The target is the delta subunit of ATP synthase, part of the stalk that helps hold the two halves of this rotary enzyme together. The sequence used here may be only one domain of it.

Target sequence: MSSAGDLYGQSLYDLAAEENLTDEILGEMEAVKEIFKENPDYVTLLSEPSVPKKERLQLVDEAFNGSLQPYLMNFIKILIEKGLLREFSACQKRFRRSYNEANGIADALVTTAVALDDAQLSQLKEKLEKLSGKKILLKQKTDPGVLGGVRVDLEGQLFDGTVKGRLSELRRRVDETVI

The binder is a 64-residue minibinder whose helices 1 and 2 lie against the target.

Starting binder sequence: MKKKKGKMSKFLRETMYRALTLIVENPGSKSAKQNFRFLRKFFREKGMEEEFLEIYEEVKKELQ

This is the structural model for those sequences.
Amino acid sequence: MSSAGDLYGQSLYDLAAEENLTDEILGEMEAVKEIFKENPDYVTLLSEPSVPKKERLQLVDEAFNGSLQPYLMNFIKILIEKGLLREFSACQKRFRRSYNEANGIADALVTTAVALDDAQLSQLKEKLEKLSGKKILLKQKTDPGVLGGVRVDLEGQLFDGTVKGRLSELRRRVDETVI
Amino acid sequence: MKKKKGKMSKFLRETMYRALTLIVENPGSKSAKQNFRFLRKFFREKGMEEEFLEIYEEVKKELQ
Repeated sequence: MSSAGDLYGQSLYDLAAEENLTDEILGEMEAVKEIFKENPDYVTLLSEPSVPKKERLQLVDEAFNGSLQPYLMNFIKILIEKGLLREFSACQKRFRRSYNEANGIADALVTTAVALDDAQLSQLKEKLEKLSGKKILLKQKTDPGVLGGVRVDLEGQLFDGTVKGRLSELRRRVDETVI
Repeated sequence: MKKKKGKMSKFLRETMYRALTLIVENPGSKSAKQNFRFLRKFFREKGMEEEFLEIYEEVKKELQ
């Protein structure tokens, strides 16, 4: 997608890995991504050419008040200097992908019309871990429009329970793993 | 009673408070004066000048 996001996100990951900071920086990047999402006027301010670069960099210091790992602080400042701050979300996505690959992790998103309870989620997680051979980070969302009631996205591969047979098979597999 | 539903988020207001503190603490600085003018202009163009100036007055009160 974004080649700048891939380049800079991977570069930050490589540095973090060399310094044993990938867990810490992953978490901080997610927090910063959410702050930027929630504060579009702040991102606009940091991207505004009529505000001097020195002031825009100082505003990063004032906003985070020393709360971020210094490599991530410097990374944000580099993006501002390059006019690439709006690529931060893409950088975070690339960093997370590299992190997941290095740690045998796969992201899975389950979408249902009605939320699964904790036991159902745990059983689904265990099934997906068995199927993939990886640790699964399972997220749930609800969508009343989901055809067939259950959809699972595992590493970009969709499993859609749209017919009786497929829904019955998923339900049967969950029931068989209940201890 | 200023029941203003600020256009600035809490995050942005806190950031401006700290930035304006630095400006107020350096009253003779040419760069502090420039920074104030640029920030004020930015918030004017976003329709937030009144809120920006309220933060500035609050900082001045706190710092005497």

The site combines helical and loop residues of the target. Its greasy parts include I35, Y42, L45, L59, A63 and F64, with P52 on a loop. Around them sit acidic residues, D41, E48, E55 and E62, and the polar N39. In the starting design, the binder's helix 1 set F11 against I35, N39, Y42, A63 and F64, while R18 reached E62 and A63. Helix 2 placed F42 on the target's T44 and L45, and F38 on P52. A loop residue, S9, hydrogen-bonded to N39.

The structures are models, and the changes in binding described below are predictions, not measurements. Each candidate carried one mutation and was compared with the current lead, the best design up to that point.

**Candidate 1: T15→V**

The first mutation replaced T15, on the binder's helix 1, with valine. Predicted affinity rose clearly, and the candidate became the current lead. T15 had rested on the target's E62 and A63; V15 touched Y42 and A63 instead. Nearby, the binder's M16 gained contact with L59, while F11 lost F64 and R18 lost its hydrogen bond to the backbone of A63 and its contact with N65. A likely reason for the net gain is that valine, similar in size to threonine but without its hydroxyl, better suits the greasy surface of Y42 and A63.

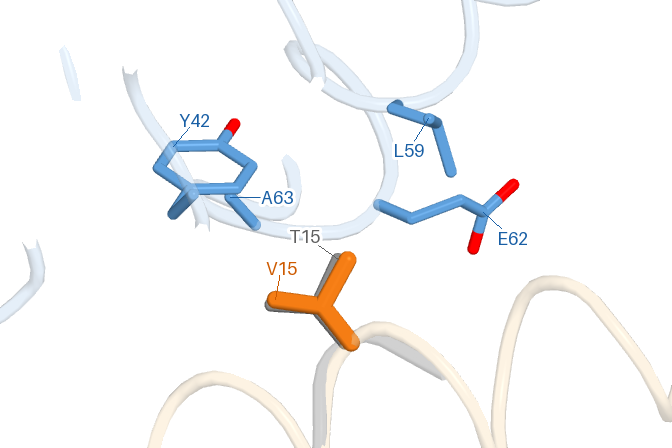
Close-up of T15→V, with the old side chain in gray, the new one in orange and the target's Y42, L59, E62 and A63 in blue. The close-ups each come from a single predicted structure, whose polar contacts are dashed; a bond that most other predictions lack is treated as absent in the text.

**Candidate 2: L12→Y**

Next, L12 on helix 1 became tyrosine. The candidate was predicted to be a far weaker binder, and the current lead was kept. In the lead, L12 lay against the target's D41 and Y42. With Y12, the model gave no dependable placement of the binder, so there were no new contacts to compare. Tyrosine is larger than leucine and carries a polar hydroxyl; one or both may have been poorly accommodated here.

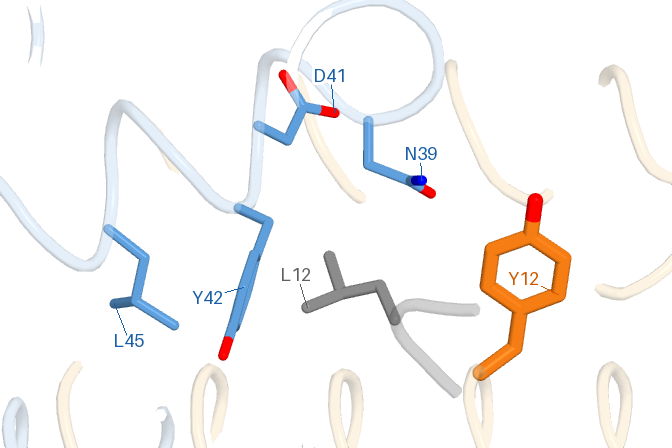
Close-up of L12→Y beside the target's N39, D41, Y42 and L45.

**Candidate 3: F42→I**

This mutation moved to helix 2 and exchanged F42 for isoleucine. It was predicted to diminish binding severely, so the current lead stood. F42 had covered the target's T44, L45 and E48, a patch where a helix meets a loop. The model could not settle on a position for the I42 candidate. Isoleucine is still greasy, so the loss probably reflects its smaller size and missing aromatic ring rather than any change in polarity.

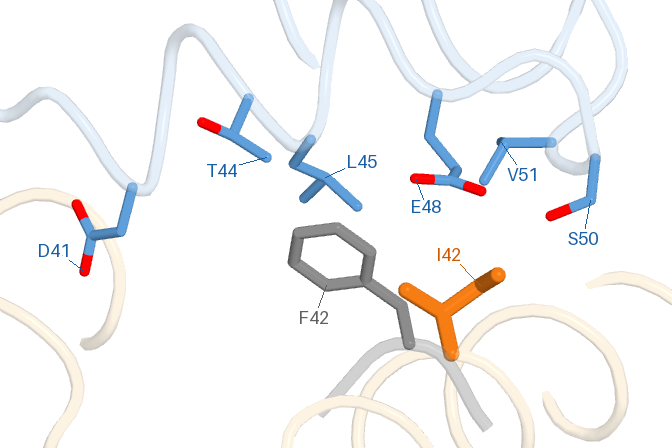
Close-up of F42→I beside the target's D41, T44, L45, E48, S50 and V51.

**Candidate 4: S9→Q**

Here S9, in the loop before helix 1, was changed to glutamine. Predicted affinity fell a long way, leaving the current lead in place. S9 had made a hydrogen bond to the target's N39. Glutamine can also form hydrogen bonds, yet the candidate's modelled pose was unreliable. Since both residues are polar, the extra length of glutamine is the likelier problem.

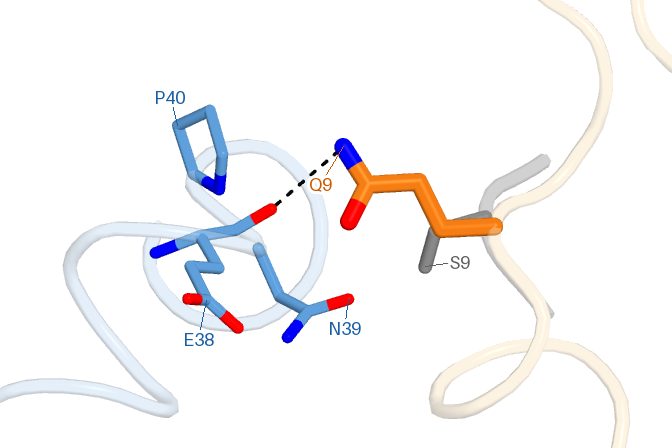
Close-up of S9→Q beside the target's E38, N39 and P40.

**Candidate 5: V15→W**

Position 15 was tried again, this time with V15 replaced by tryptophan. The result was expected to be a much weaker binder, and the valine remained in the current lead. V15 had nestled against the target's Y42 and A63, but W15 left the model without a trustworthy pose. Tryptophan is greasy too, so its much greater bulk is the probable difficulty.

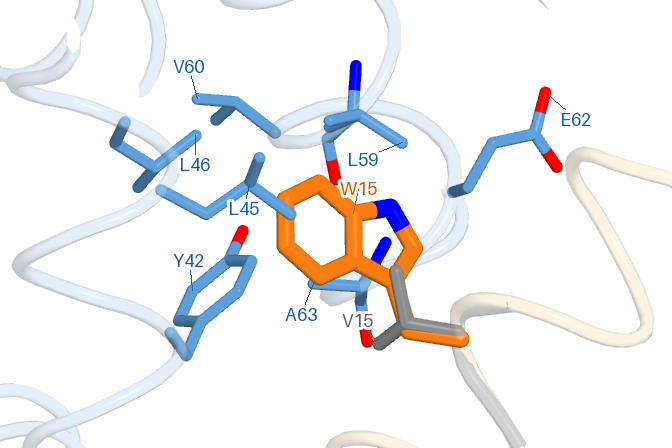
V15→W laid onto the earlier design's pose, beside the target's Y42, L45, L46, L59, V60, E62 and A63.

**Candidate 6: L22→I**

L22, further along helix 1, was swapped for isoleucine. Predicted affinity was essentially unchanged, and the current lead was retained. L22 had lain against the target's Q58 and E62, whereas I22 made only marginal contact with them. The two side chains are equally greasy and the same size, differing only in shape. The contacts do not show why their thinning carried no predicted cost.

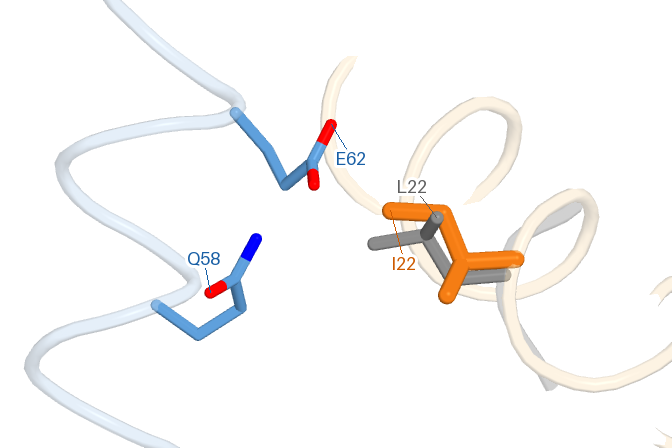
Close-up of L22→I beside the target's Q58 and E62.

**Candidate 7: N35→D**

On helix 2, N35 gave way to aspartate. Binding was predicted to stay about the same, so the current lead did not change. N35 had hydrogen-bonded to the target's E55 and rested against it. D35 kept the touch but lost the hydrogen bond, and put a negative charge near another one. Such a pairing would normally be unfavorable. The binder's L39 also gained contact with E55, which may have offset some of the cost, though the contacts do not establish this.

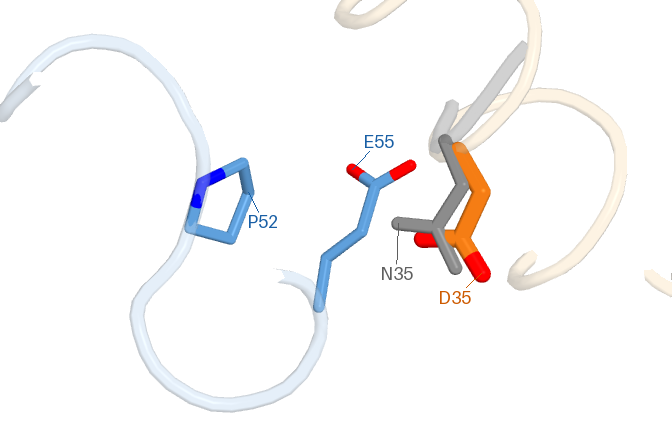
Close-up of N35→D beside the target's P52 and E55.

**Candidate 8: F11→M**

The mutation at F11, on helix 1, introduced methionine. The candidate was predicted to bind far less well, and the current lead held. F11 had spanned the target's I35, N39, Y42 and A63, making it one of the broadest contacts in the interface. No convincing pose emerged for M11. Methionine is greasy but flexible and has no ring, so the loss suggests that the flat, rigid aromatic group mattered here.

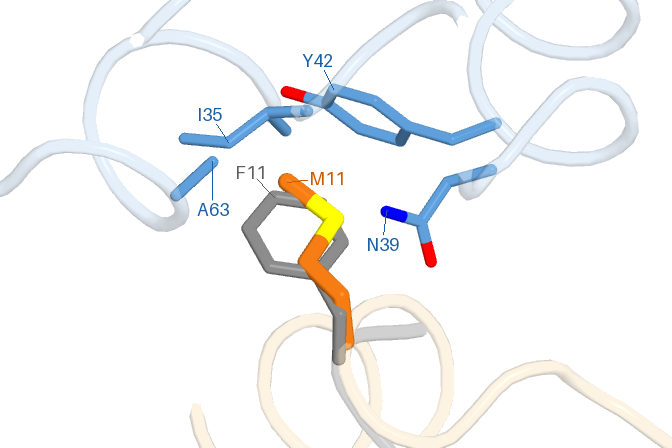
Close-up of F11→M beside the target's I35, N39, Y42 and A63.

**Candidate 9: F38→Y**

F38, on helix 2, was turned into tyrosine, which adds a hydroxyl to the same ring. This was predicted to boost binding clearly, and the candidate became the current lead, now carrying both V15 and Y38. The side chain's own listed contact did not change: F38 and Y38 both sat on the target's P52. Elsewhere, the binder's F11 regained F64 and V15 reached L59. Those additions may account for part of the gain, but the contacts at position 38 do not explain it.

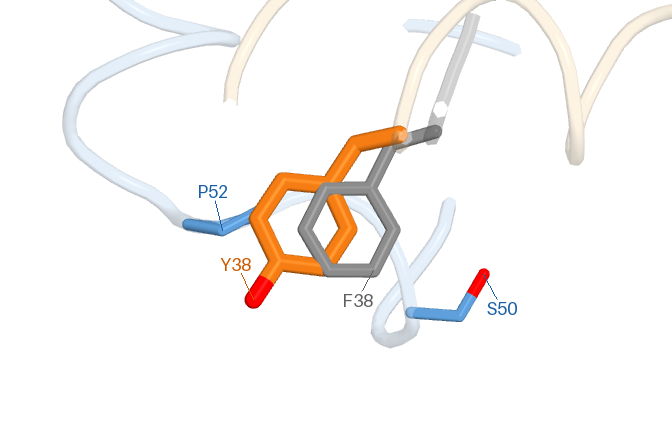
Close-up of F38→Y beside the target's S50 and P52.

**Candidate 10: R18→H**

R18, on helix 1, was replaced by histidine. Predicted affinity dropped sharply, and the current lead was kept. R18 had hydrogen-bonded to the backbone of the target's E62 and lain along that residue. H18 still touched E62 but no longer made the hydrogen bond, and the contacts of F11 with F64 and V15 with L59 disappeared as well. Histidine is shorter than arginine and usually uncharged at neutral pH, so it probably suited this acidic spot less well.

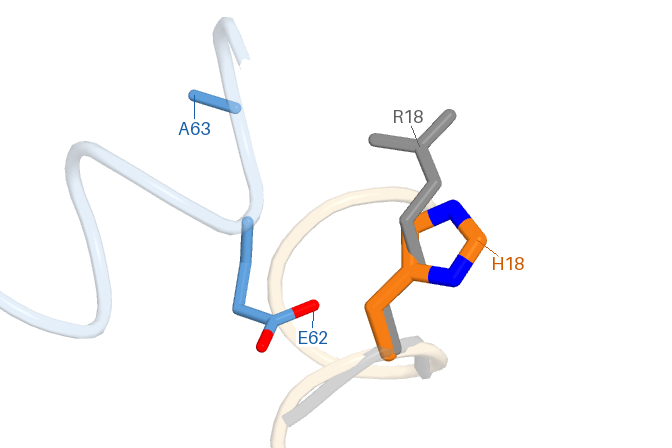
Close-up of R18→H beside the target's E62 and A63.

**Candidate 11: N35→R**

Position 35 on helix 2 was revisited, with arginine in place of N35. The candidate was predicted to bind about as well as the current lead, which therefore stayed. The hydrogen bond to the target's E55 was exchanged for salt bridges with E55 and E62, plus contact with Q58. At the same time, the binder's V15 and M16 both lost L59. One plausible reading is that the new charge pairing was balanced by those greasy losses.

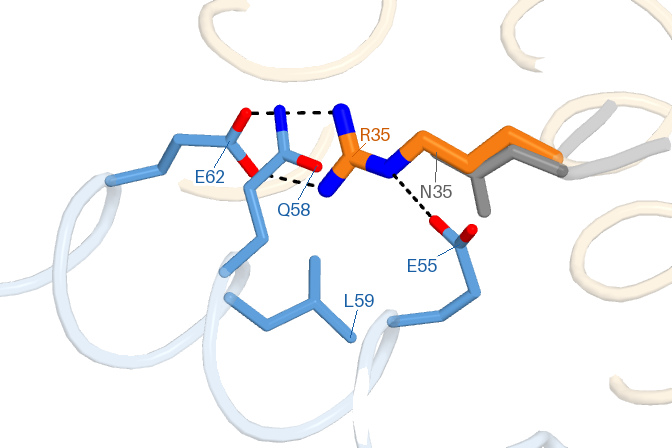
Close-up of N35→R beside the target's E55, Q58, L59 and E62.

**Candidate 12: F11→R**

F11 was mutated once more, to arginine. This was expected to be a far weaker binder, and the current lead kept its phenylalanine. In the lead, F11 covered the target's I35, N39, Y42, A63 and F64. The model found no steady arrangement with R11. A charged side chain is costly to bury against so greasy a surface, which probably outweighed any attraction to acidic residues nearby.

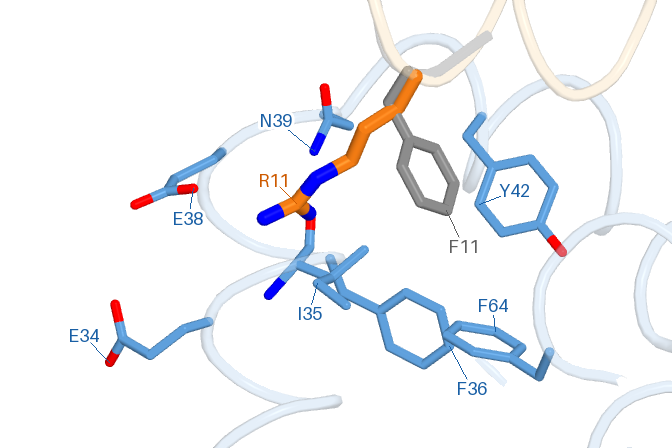
F11→R laid onto the earlier design's pose, beside the target's E34, I35, F36, E38, N39, Y42 and F64.

**Candidate 13: S31→E**

This mutation put glutamate at S31, near the edge of the interface on helix 2. Predicted affinity held level, and the current lead was unchanged. S31 had made only slight contact with the target's K54 and E55; E31 formed a salt bridge with K54, and the binder's L39 gained E55. Against that, S9 lost its hydrogen bonds to D41, from both side chain and backbone, and F11 lost F64. The local gain may have been cancelled by these losses.

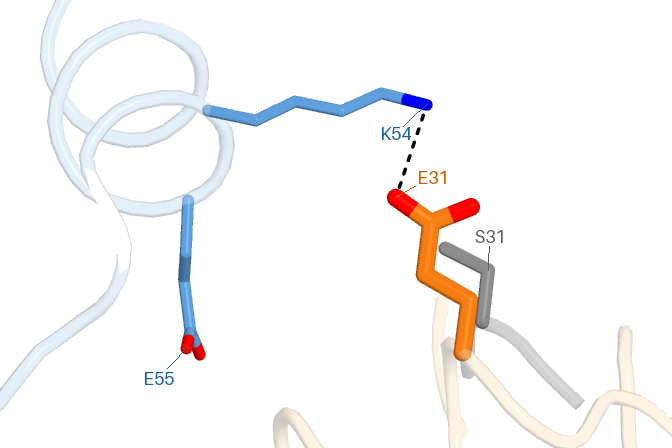
Close-up of S31→E beside the target's K54 and E55.

**Candidate 14: M16→I**

M16, on helix 1, was exchanged for isoleucine. The prediction showed no meaningful difference in binding, so the current lead remained. M16 had lain on the target's L59, while I16 made only faint contact with L45 and L59. Both side chains are greasy, which may be why the swap was tolerated.

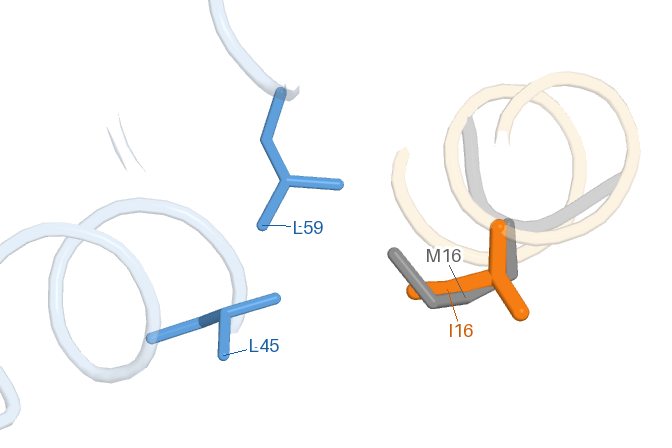
Close-up of M16→I beside the target's L45 and L59.

**Candidate 15: R18→K**

Lysine was placed at R18 on helix 1. Predicted affinity was about equal to that of the current lead, which was not replaced. K18 kept both the hydrogen bond to the backbone of the target's E62 and the contact with that residue. Lysine, like arginine, is long and positively charged, and this shared character probably explains the match.

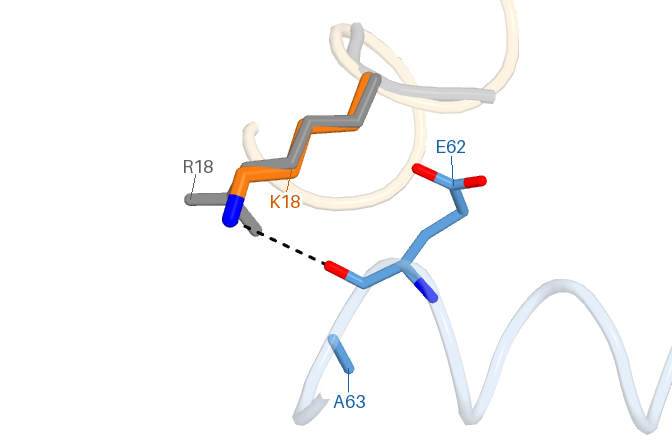
Close-up of R18→K beside the target's E62 and A63.

**The final design**

The best design overall was the one carrying T15→V and F38→Y. It was predicted to bind far more strongly than the starting design, and its modelled interface was confident.

Final binder sequence: MKKKKGKMSKFLREVMYRALTLIVENPGSKSAKQNFRYLRKFFREKGMEEEFLEIYEEVKKELQ

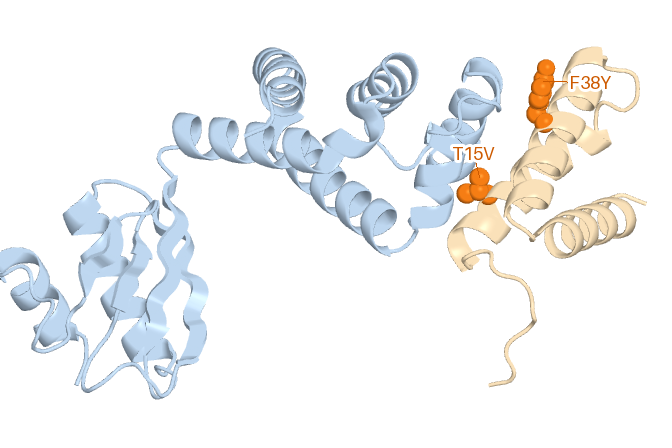
The whole final complex, with the target in pale blue, the binder in pale orange and the side chains that differ from the start as orange spheres.

**What this target wants from a binder**

The predictions favor a greasy core on helix 1. Position 11 calls for phenylalanine against the target's I35, N39, Y42, A63 and F64; neither flexible methionine nor charged arginine replaced it. Position 15 favors a small, greasy valine beside Y42, L59 and A63, over both polar threonine and bulky tryptophan. At position 12, leucine is preferred to tyrosine next to D41 and Y42.

On helix 2, position 42 favors phenylalanine over isoleucine against T44, L45, E48 and V51. Tyrosine is favored over phenylalanine at position 38, on P52, though the reason remains unclear.

Polar contacts matter at particular points. Position 18 wants a long, positive side chain that can hydrogen-bond to the backbone of E62: arginine and lysine served about equally, histidine did not. In the loop, serine at position 9 is favored over the longer glutamine near N39 and D41.

Other positions look forgiving. Leucine or isoleucine at 22, methionine or isoleucine at 16, and serine or glutamate at 31 were predicted to perform alike, as were asparagine, aspartate and arginine at 35. A new salt bridge at the rim, to K54 or to E55 and E62, brought no predicted gain when contacts elsewhere were lost. What the predictions advise against is oversized side chains at 12 and 15, loss of the aromatic ring at 11 or 42, and loss of the long positive side chain at 18.